Q: What surface does the nanobody cover on this target, a bacterial hemerythrin-like domain-containing protein?

A: The modelled site spans neighbouring helices and a loop near the start of the chain, with a mix of charged and nonpolar side chains. All structures and binding outcomes here are computed, not measured.

Q: Here are the sequences, numbered sequentially along each chain, not by an antibody scheme.

Target: MRMPNHNIPERIGSAQHYEVLISKQEQICHRLELLADQLPDRIDTLAATTLADALYPTLRTCQDLEEAYVFPIILKWDRTLGPTVARLRAEHVEDEEHASVVAEAVTHFARSPRHADAERLGYLIRGLFQPLMRHSAFDRDIILPLYCRAGEPYS

Starting nanobody: EVQLVESGGGVVQPGGSLRLSCAASGFTFSDYDMYWYRQAAGIERELIASIDPYGLANYVDSVKGRFTISRDNSENTMYLQMNSLRAEDTGLYYCAAFRTIPEPRRFTHYWGQGTLVTVSS

In silico complex, binder last:
Amino acid sequence: MRMPNHNIPERIGSAQHYEVLISKQEQICHRLELLADQLPDRIDTLAATTLADALYPTLRTCQDLEEAYVFPIILKWDRTLGPTVARLRAEHVEDEEHASVVAEAVTHFARSPRHADAERLGYLIRGLFQPLMRHSAFDRDIILPLYCRAGEPYS
Amino acid sequence: EVQLVESGGGVVQPGGSLRLSCAASGFTFSDYDMYWYRQAAGIERELIASIDPYGLANYVDSVKGRFTISRDNSENTMYLQMNSLRAEDTGLYYCAAFRTIPEPRRFTHYWGQGTLVTVSS
């Protein structure tokens, strides 16, 4: 997979790849915010179910890359990050569970909209994306720079 | 056999447009995140855009507003519409495919061979 005249790294789990996955997570949060802001008004069924279907895989892909590549590498460079990584892993479990609940609730509402359900749905959606945005900001501002410093052959 | 084949590269003037295609075969295209990378001479390959199976796209700042990534899962093809091209967009453009597999936890990825885009006066 190398290009002529260069030793060009190609790898899963590069810092560049990680940044893209953080960005997808942030985009999902933004779409969730837009959906919540439309309530109790009618929502686009196709857009809402598409978002609900993407939610869990988007989170899981970023979490899996962090747990498989990012966390082991930053811990190798700085063992004092153990408690930090443990907290982030716990947040992954919690966010995964919330994402499943929210996805089901959004899908149900999109298919059977009831005005009485809109307030509860809005709280469920905000209960996911607000902490997930804070988690993603920590990934971008703290973990990603650590990964860049710690990790890569020639990076 | 897995293949990713890019096409649509060529020579274009600054301000012009090109549309790149990446045709995939040998795997379940609709399960994969898809990526466009580019490489200018003497520089490491850089990621420029991505799109997931659900159509969620991401772009680096240097191409936002000028490039549009899209995919057609029924045709196993990804596209990159490049508008307002600049000299710094010159390079080899590669598609890549990536997927996580939850059990056992691992990743798979594939690369295309690249298509050349030259933006010159």

What happens with Tyr35→Thr, in the binder's CDR1?

A: The starting design has no reliable placement on the target, so its residues have no known partners. This variant is predicted to bind worse and cannot be placed either. Threonine keeps a hydroxyl, so the lost ring or reach may be what matters.

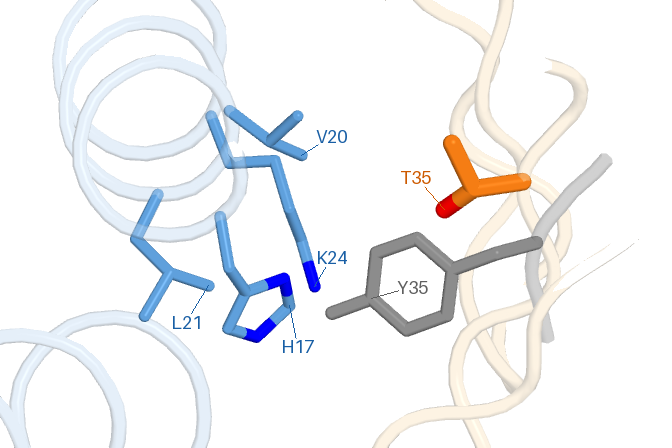
Tyr35→Thr is shown with the old side chain in gray, the new one in orange, and target residues His17, Val20, Leu21 and Lys24 in blue. Each close-up shows one of several predicted models, with close polar atoms joined by dashes; the text goes by what most predictions agree on, which may be fewer bonds.

Q: What about Tyr54→Arg, in CDR2?

A: What the tyrosine touches is unknown, and with arginine the nanobody is predicted to bind worse than the start. A ring gives way to a flexible, positive side chain, but the pose is too uncertain to supply a reason.

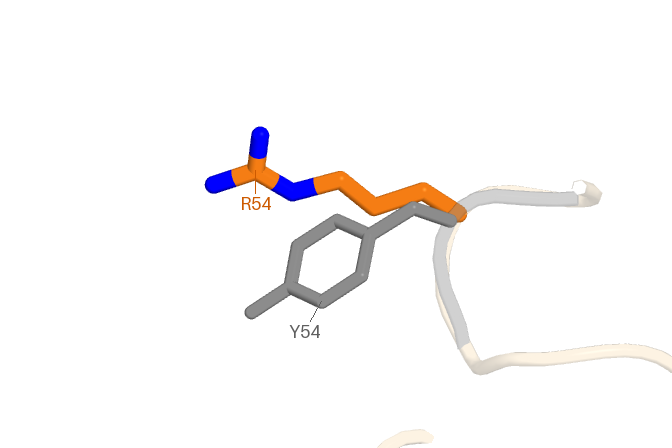
Tyr54→Arg is shown with the old binder laid onto the new pose and no target residue near enough to draw.

Q: And the opposite charge, Tyr54→Asp?

A: Replacing the same tyrosine with aspartate also gives a design predicted to bind worse, with no dependable contacts. Both charges lose, which suggests that the sign of the charge is not the main issue.

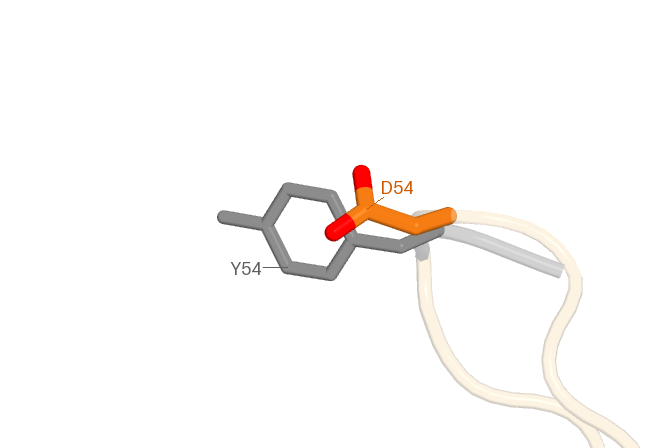
Tyr54→Asp is shown with the old binder overlaid on the new pose, without any target residue in drawing range.

Q: How does Ser50→Pro fare, also in CDR2?

A: The serine has no established partner. The variant is predicted to bind worse, and its placement stays unresolved. Proline removes a backbone hydrogen-bond donor and restricts the chain, which could disturb the local fold.

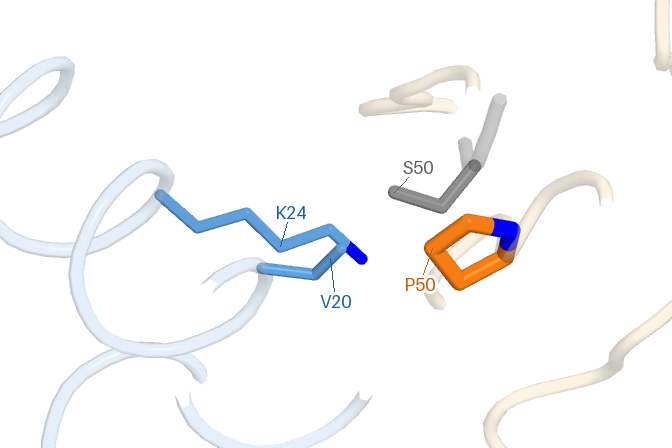
Ser50→Pro is shown with target Val20 and Lys24.

Q: Back at binder position 54, what does Tyr54→Asn do?

A: Compared with the starting tyrosine, whose contacts are undefined, the asparagine version is predicted to bind worse. It offers no trustworthy pose, but asparagine is neutral, so added charge cannot explain every loss here.

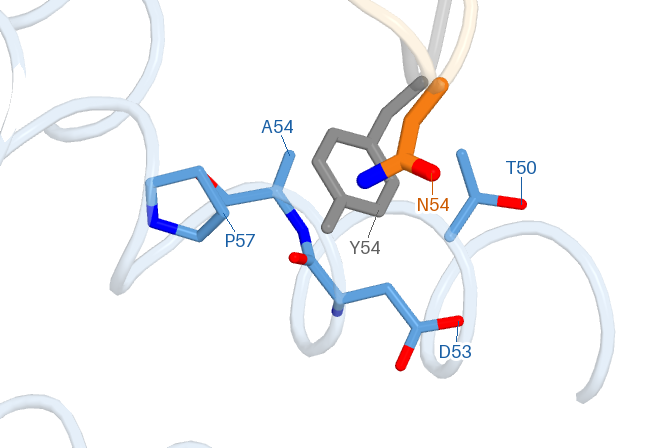
Tyr54→Asn is shown with target Thr50, Asp53, Ala54 and Pro57.

Q: What comes of Ser50→Trp?

A: This swaps the small serine, its partners still unknown, for the largest side chain, and the result is predicted to bind worse. No clear pose emerges. Taken with proline, it may mean the position prefers something small and polar.

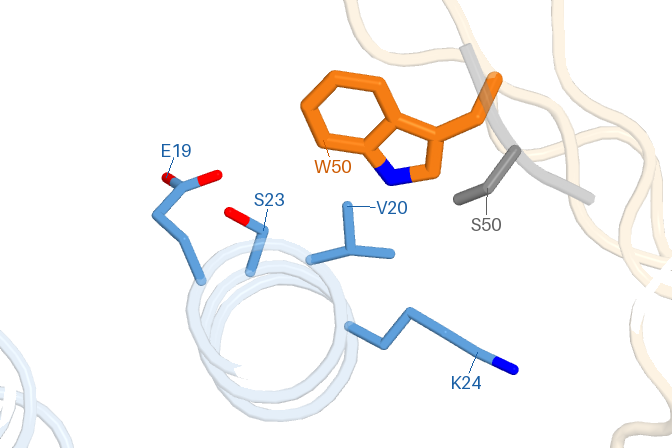
Ser50→Trp is shown with target Glu19, Val20, Ser23 and Lys24.

Q: In CDR3, what about Phe98→Tyr?

A: The phenylalanine's contacts cannot be assigned in the start. Although only a hydroxyl is added, the nanobody is predicted to bind worse. Burying that polar group could be costly, though without a settled pose this is conjecture.

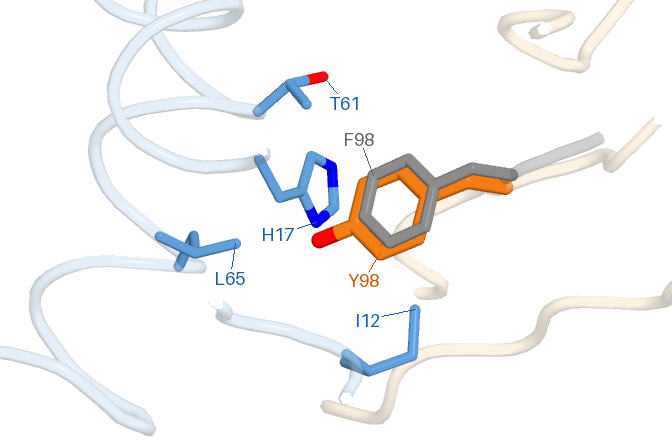
Phe98→Tyr is shown with target Ile12, His17, Thr61 and Leu65.

Q: And Phe98→Leu?

A: With leucine in place of that same ring, the design is again predicted to bind worse, and its contacts remain uncertain. Being nonpolar is apparently not enough, so phenylalanine's flat shape may count too.

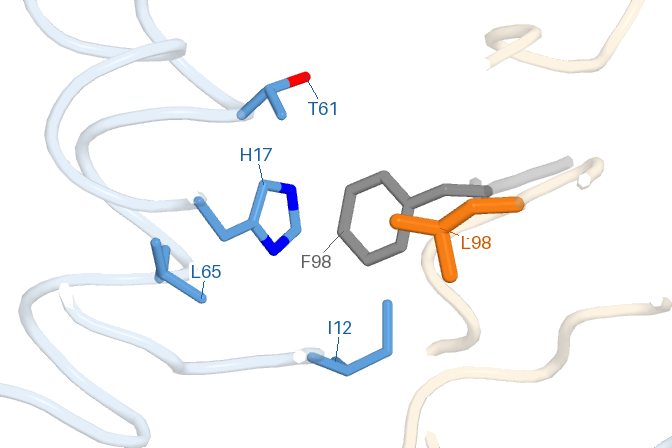
Phe98→Leu is shown alongside target Ile12, His17, Thr61 and Leu65.

Q: What does the trial of Tyr54→Pro give?

A: The comparison is still with the unplaced starting tyrosine, and the proline variant is predicted to bind worse. There are no reliable contacts to explain it. Every replacement here removes the aromatic ring, a plausible common cause. The start remains the working design.

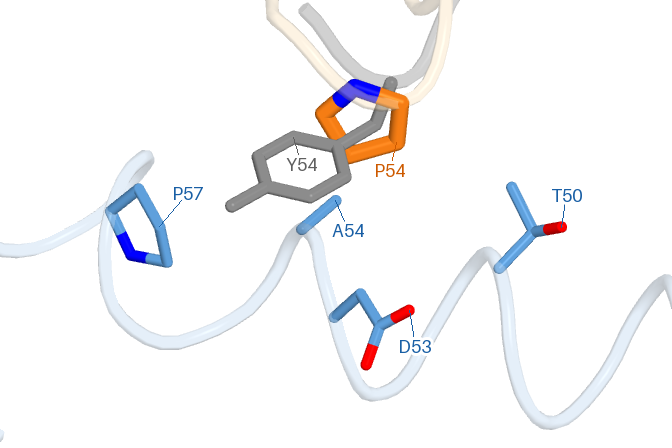
Tyr54→Pro is shown with target Thr50, Asp53, Ala54 and Pro57.

Q: What happens with His109→Glu, in CDR3?

A: The histidine has no assignable contacts. This variant is predicted to bind better and becomes the working design. The nanobody now takes a credible pose, with Glu109 resting against target Ile12 and hydrogen-bonding to its backbone. A carboxylate is a good acceptor for a backbone amide, so it may help anchor CDR3 to the target's loop.

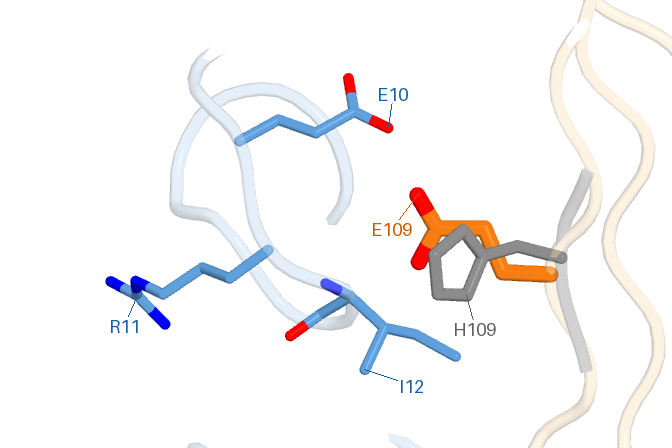
His109→Glu is shown with target Glu10, Arg11 and Ile12.

Q: How about Leu56→Glu, in CDR2?

A: In the working design, the leucine lies against target Ile28 and Arg31. With glutamate, the nanobody is predicted to bind worse, so leucine stays. The pose becomes uncertain again, suggesting that nonpolar packing is worth more here than a possible charge pair with the arginine.

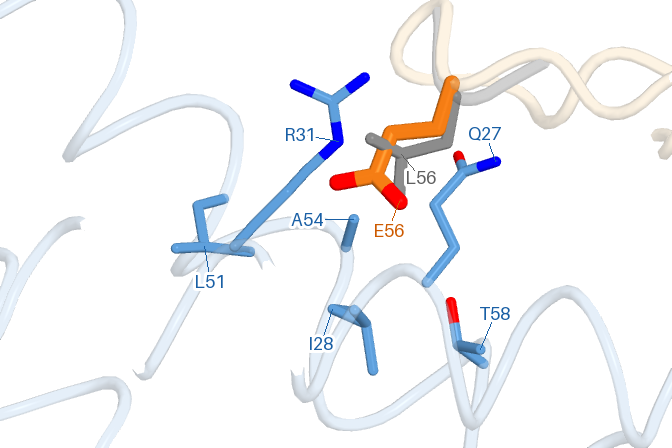
Leu56→Glu is shown on the earlier design's pose, with target residues including Gln27, Ile28 and Arg31.

Q: What does Thr100→Arg do in CDR3?

A: The threonine sits against target Thr61 and Asp64. The new design is predicted to bind far better, and the change is carried forward with Glu109. Arg100 keeps both contacts, forms a salt bridge with Asp64 and reaches target Arg60. Elsewhere, binder Glu109 gains a salt bridge to target Arg11. These pairings probably outweigh the repulsion from the nearby Arg60.

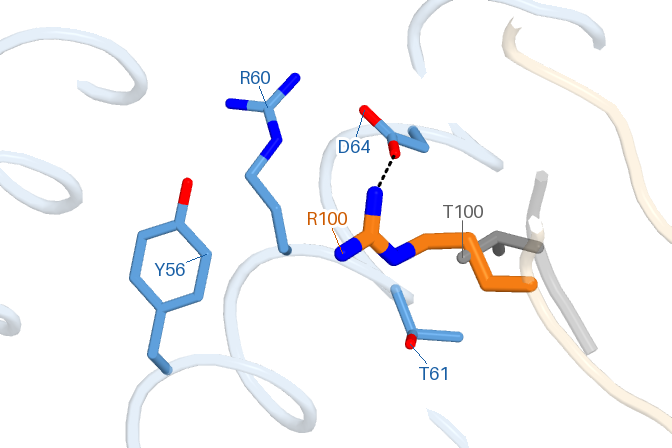
Thr100→Arg is shown with target Tyr56, Arg60, Thr61 and Asp64.

Q: And Phe107→Met, in the same loop?

A: The ring nestles among target Ile12, Asp64, Leu65 and Tyr69. The methionine variant is predicted to bind far worse than the working design and is set aside. It loses the defined pose, perhaps because a slender, flexible chain cannot cover this largely nonpolar patch as a rigid ring does.

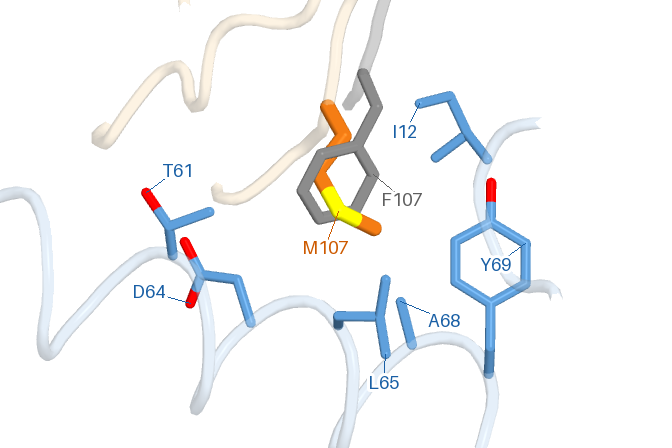
Phe107→Met is shown with target residues including Ile12, Asp64, Leu65 and Tyr69.

Q: What about Ala97→Asp, at the base of CDR3?

A: The alanine only grazes target Arg11. With aspartate, the design is predicted to bind far worse, so alanine is kept. No dependable pose remains. Despite the arginine nearby, a charge at this probably sheltered position may be hard to accommodate and could distort the loop.

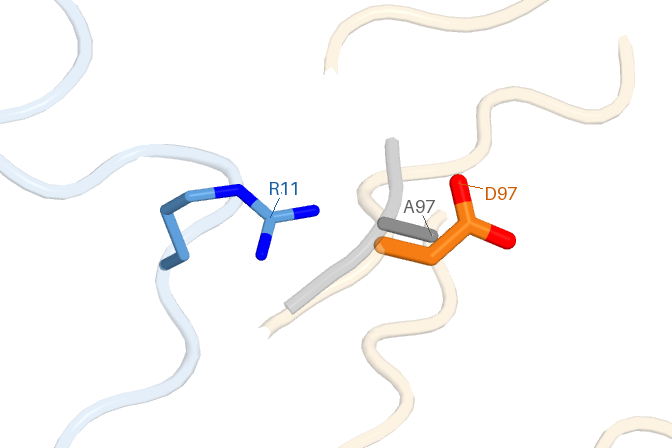
Ala97→Asp is shown on the earlier design's pose, with target Arg11.

Q: How does Ala57→Ile fare, in CDR2?

A: The alanine's backbone hydrogen-bonds to target Gln27. The isoleucine version is predicted to bind far better and becomes the working design. Ile57 makes the same backbone bond, so its own contacts do not explain the gain. Binder Asp52, however, now meets target Lys24 and forms a salt bridge with it. The branched side chain may steady CDR2 in a shape that allows this.

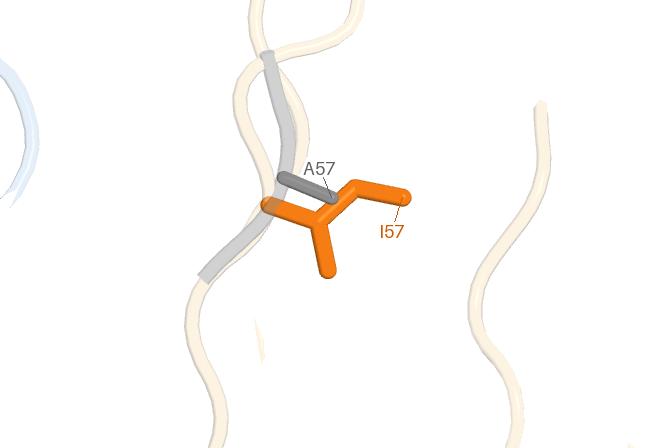
Ala57→Ile is shown with no target residue close enough to draw.

Q: Which design is best overall?

A: The one carrying Ala57→Ile + Thr100→Arg + His109→Glu. It is predicted to bind far better than the start, with a confidently modelled interface.

Its sequence: EVQLVESGGGVVQPGGSLRLSCAASGFTFSDYDMYWYRQAAGIERELIASIDPYGLINYVDSVKGRFTISRDNSENTMYLQMNSLRAEDTGLYYCAAFRRIPEPRRFTEYWGQGTLVTVSS

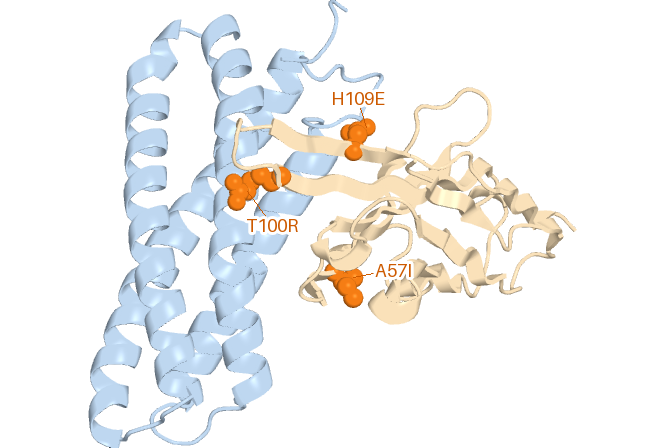
The whole final complex is shown with the target in pale blue, the binder in pale orange, and the side chains that differ from the start as orange spheres.

Q: So what does this target want from a binder?

A: The predictions favor matched charges in particular places. Binder Arg100 and Arg105 pair with target Asp64, and Arg105 also with Glu67, while binder Asp33 and Asp52 pair with target Lys24. Glutamate at binder position 109 holds the backbone of target Ile12.

They also favor keeping the aromatic rings. In the final model, binder Phe107 covers the patch around target Ile12, Leu65 and Tyr69, and Phe98 lies against target Ile12, His17 and Thr61. Binder Tyr35 hydrogen-bonds to target His17, and Tyr54 rests on target Asp53, Ala54 and Pro57, which may explain why their replacements lose. In CDR2, leucine suits position 56, beside target Ile28, and isoleucine at 57 seems to help indirectly.

The predictions argue against replacing those rings, even conservatively at 98 or 107, and against proline or tryptophan at binder position 50. They also disfavor an acidic side chain at 56 or 97, even though each has a target arginine nearby.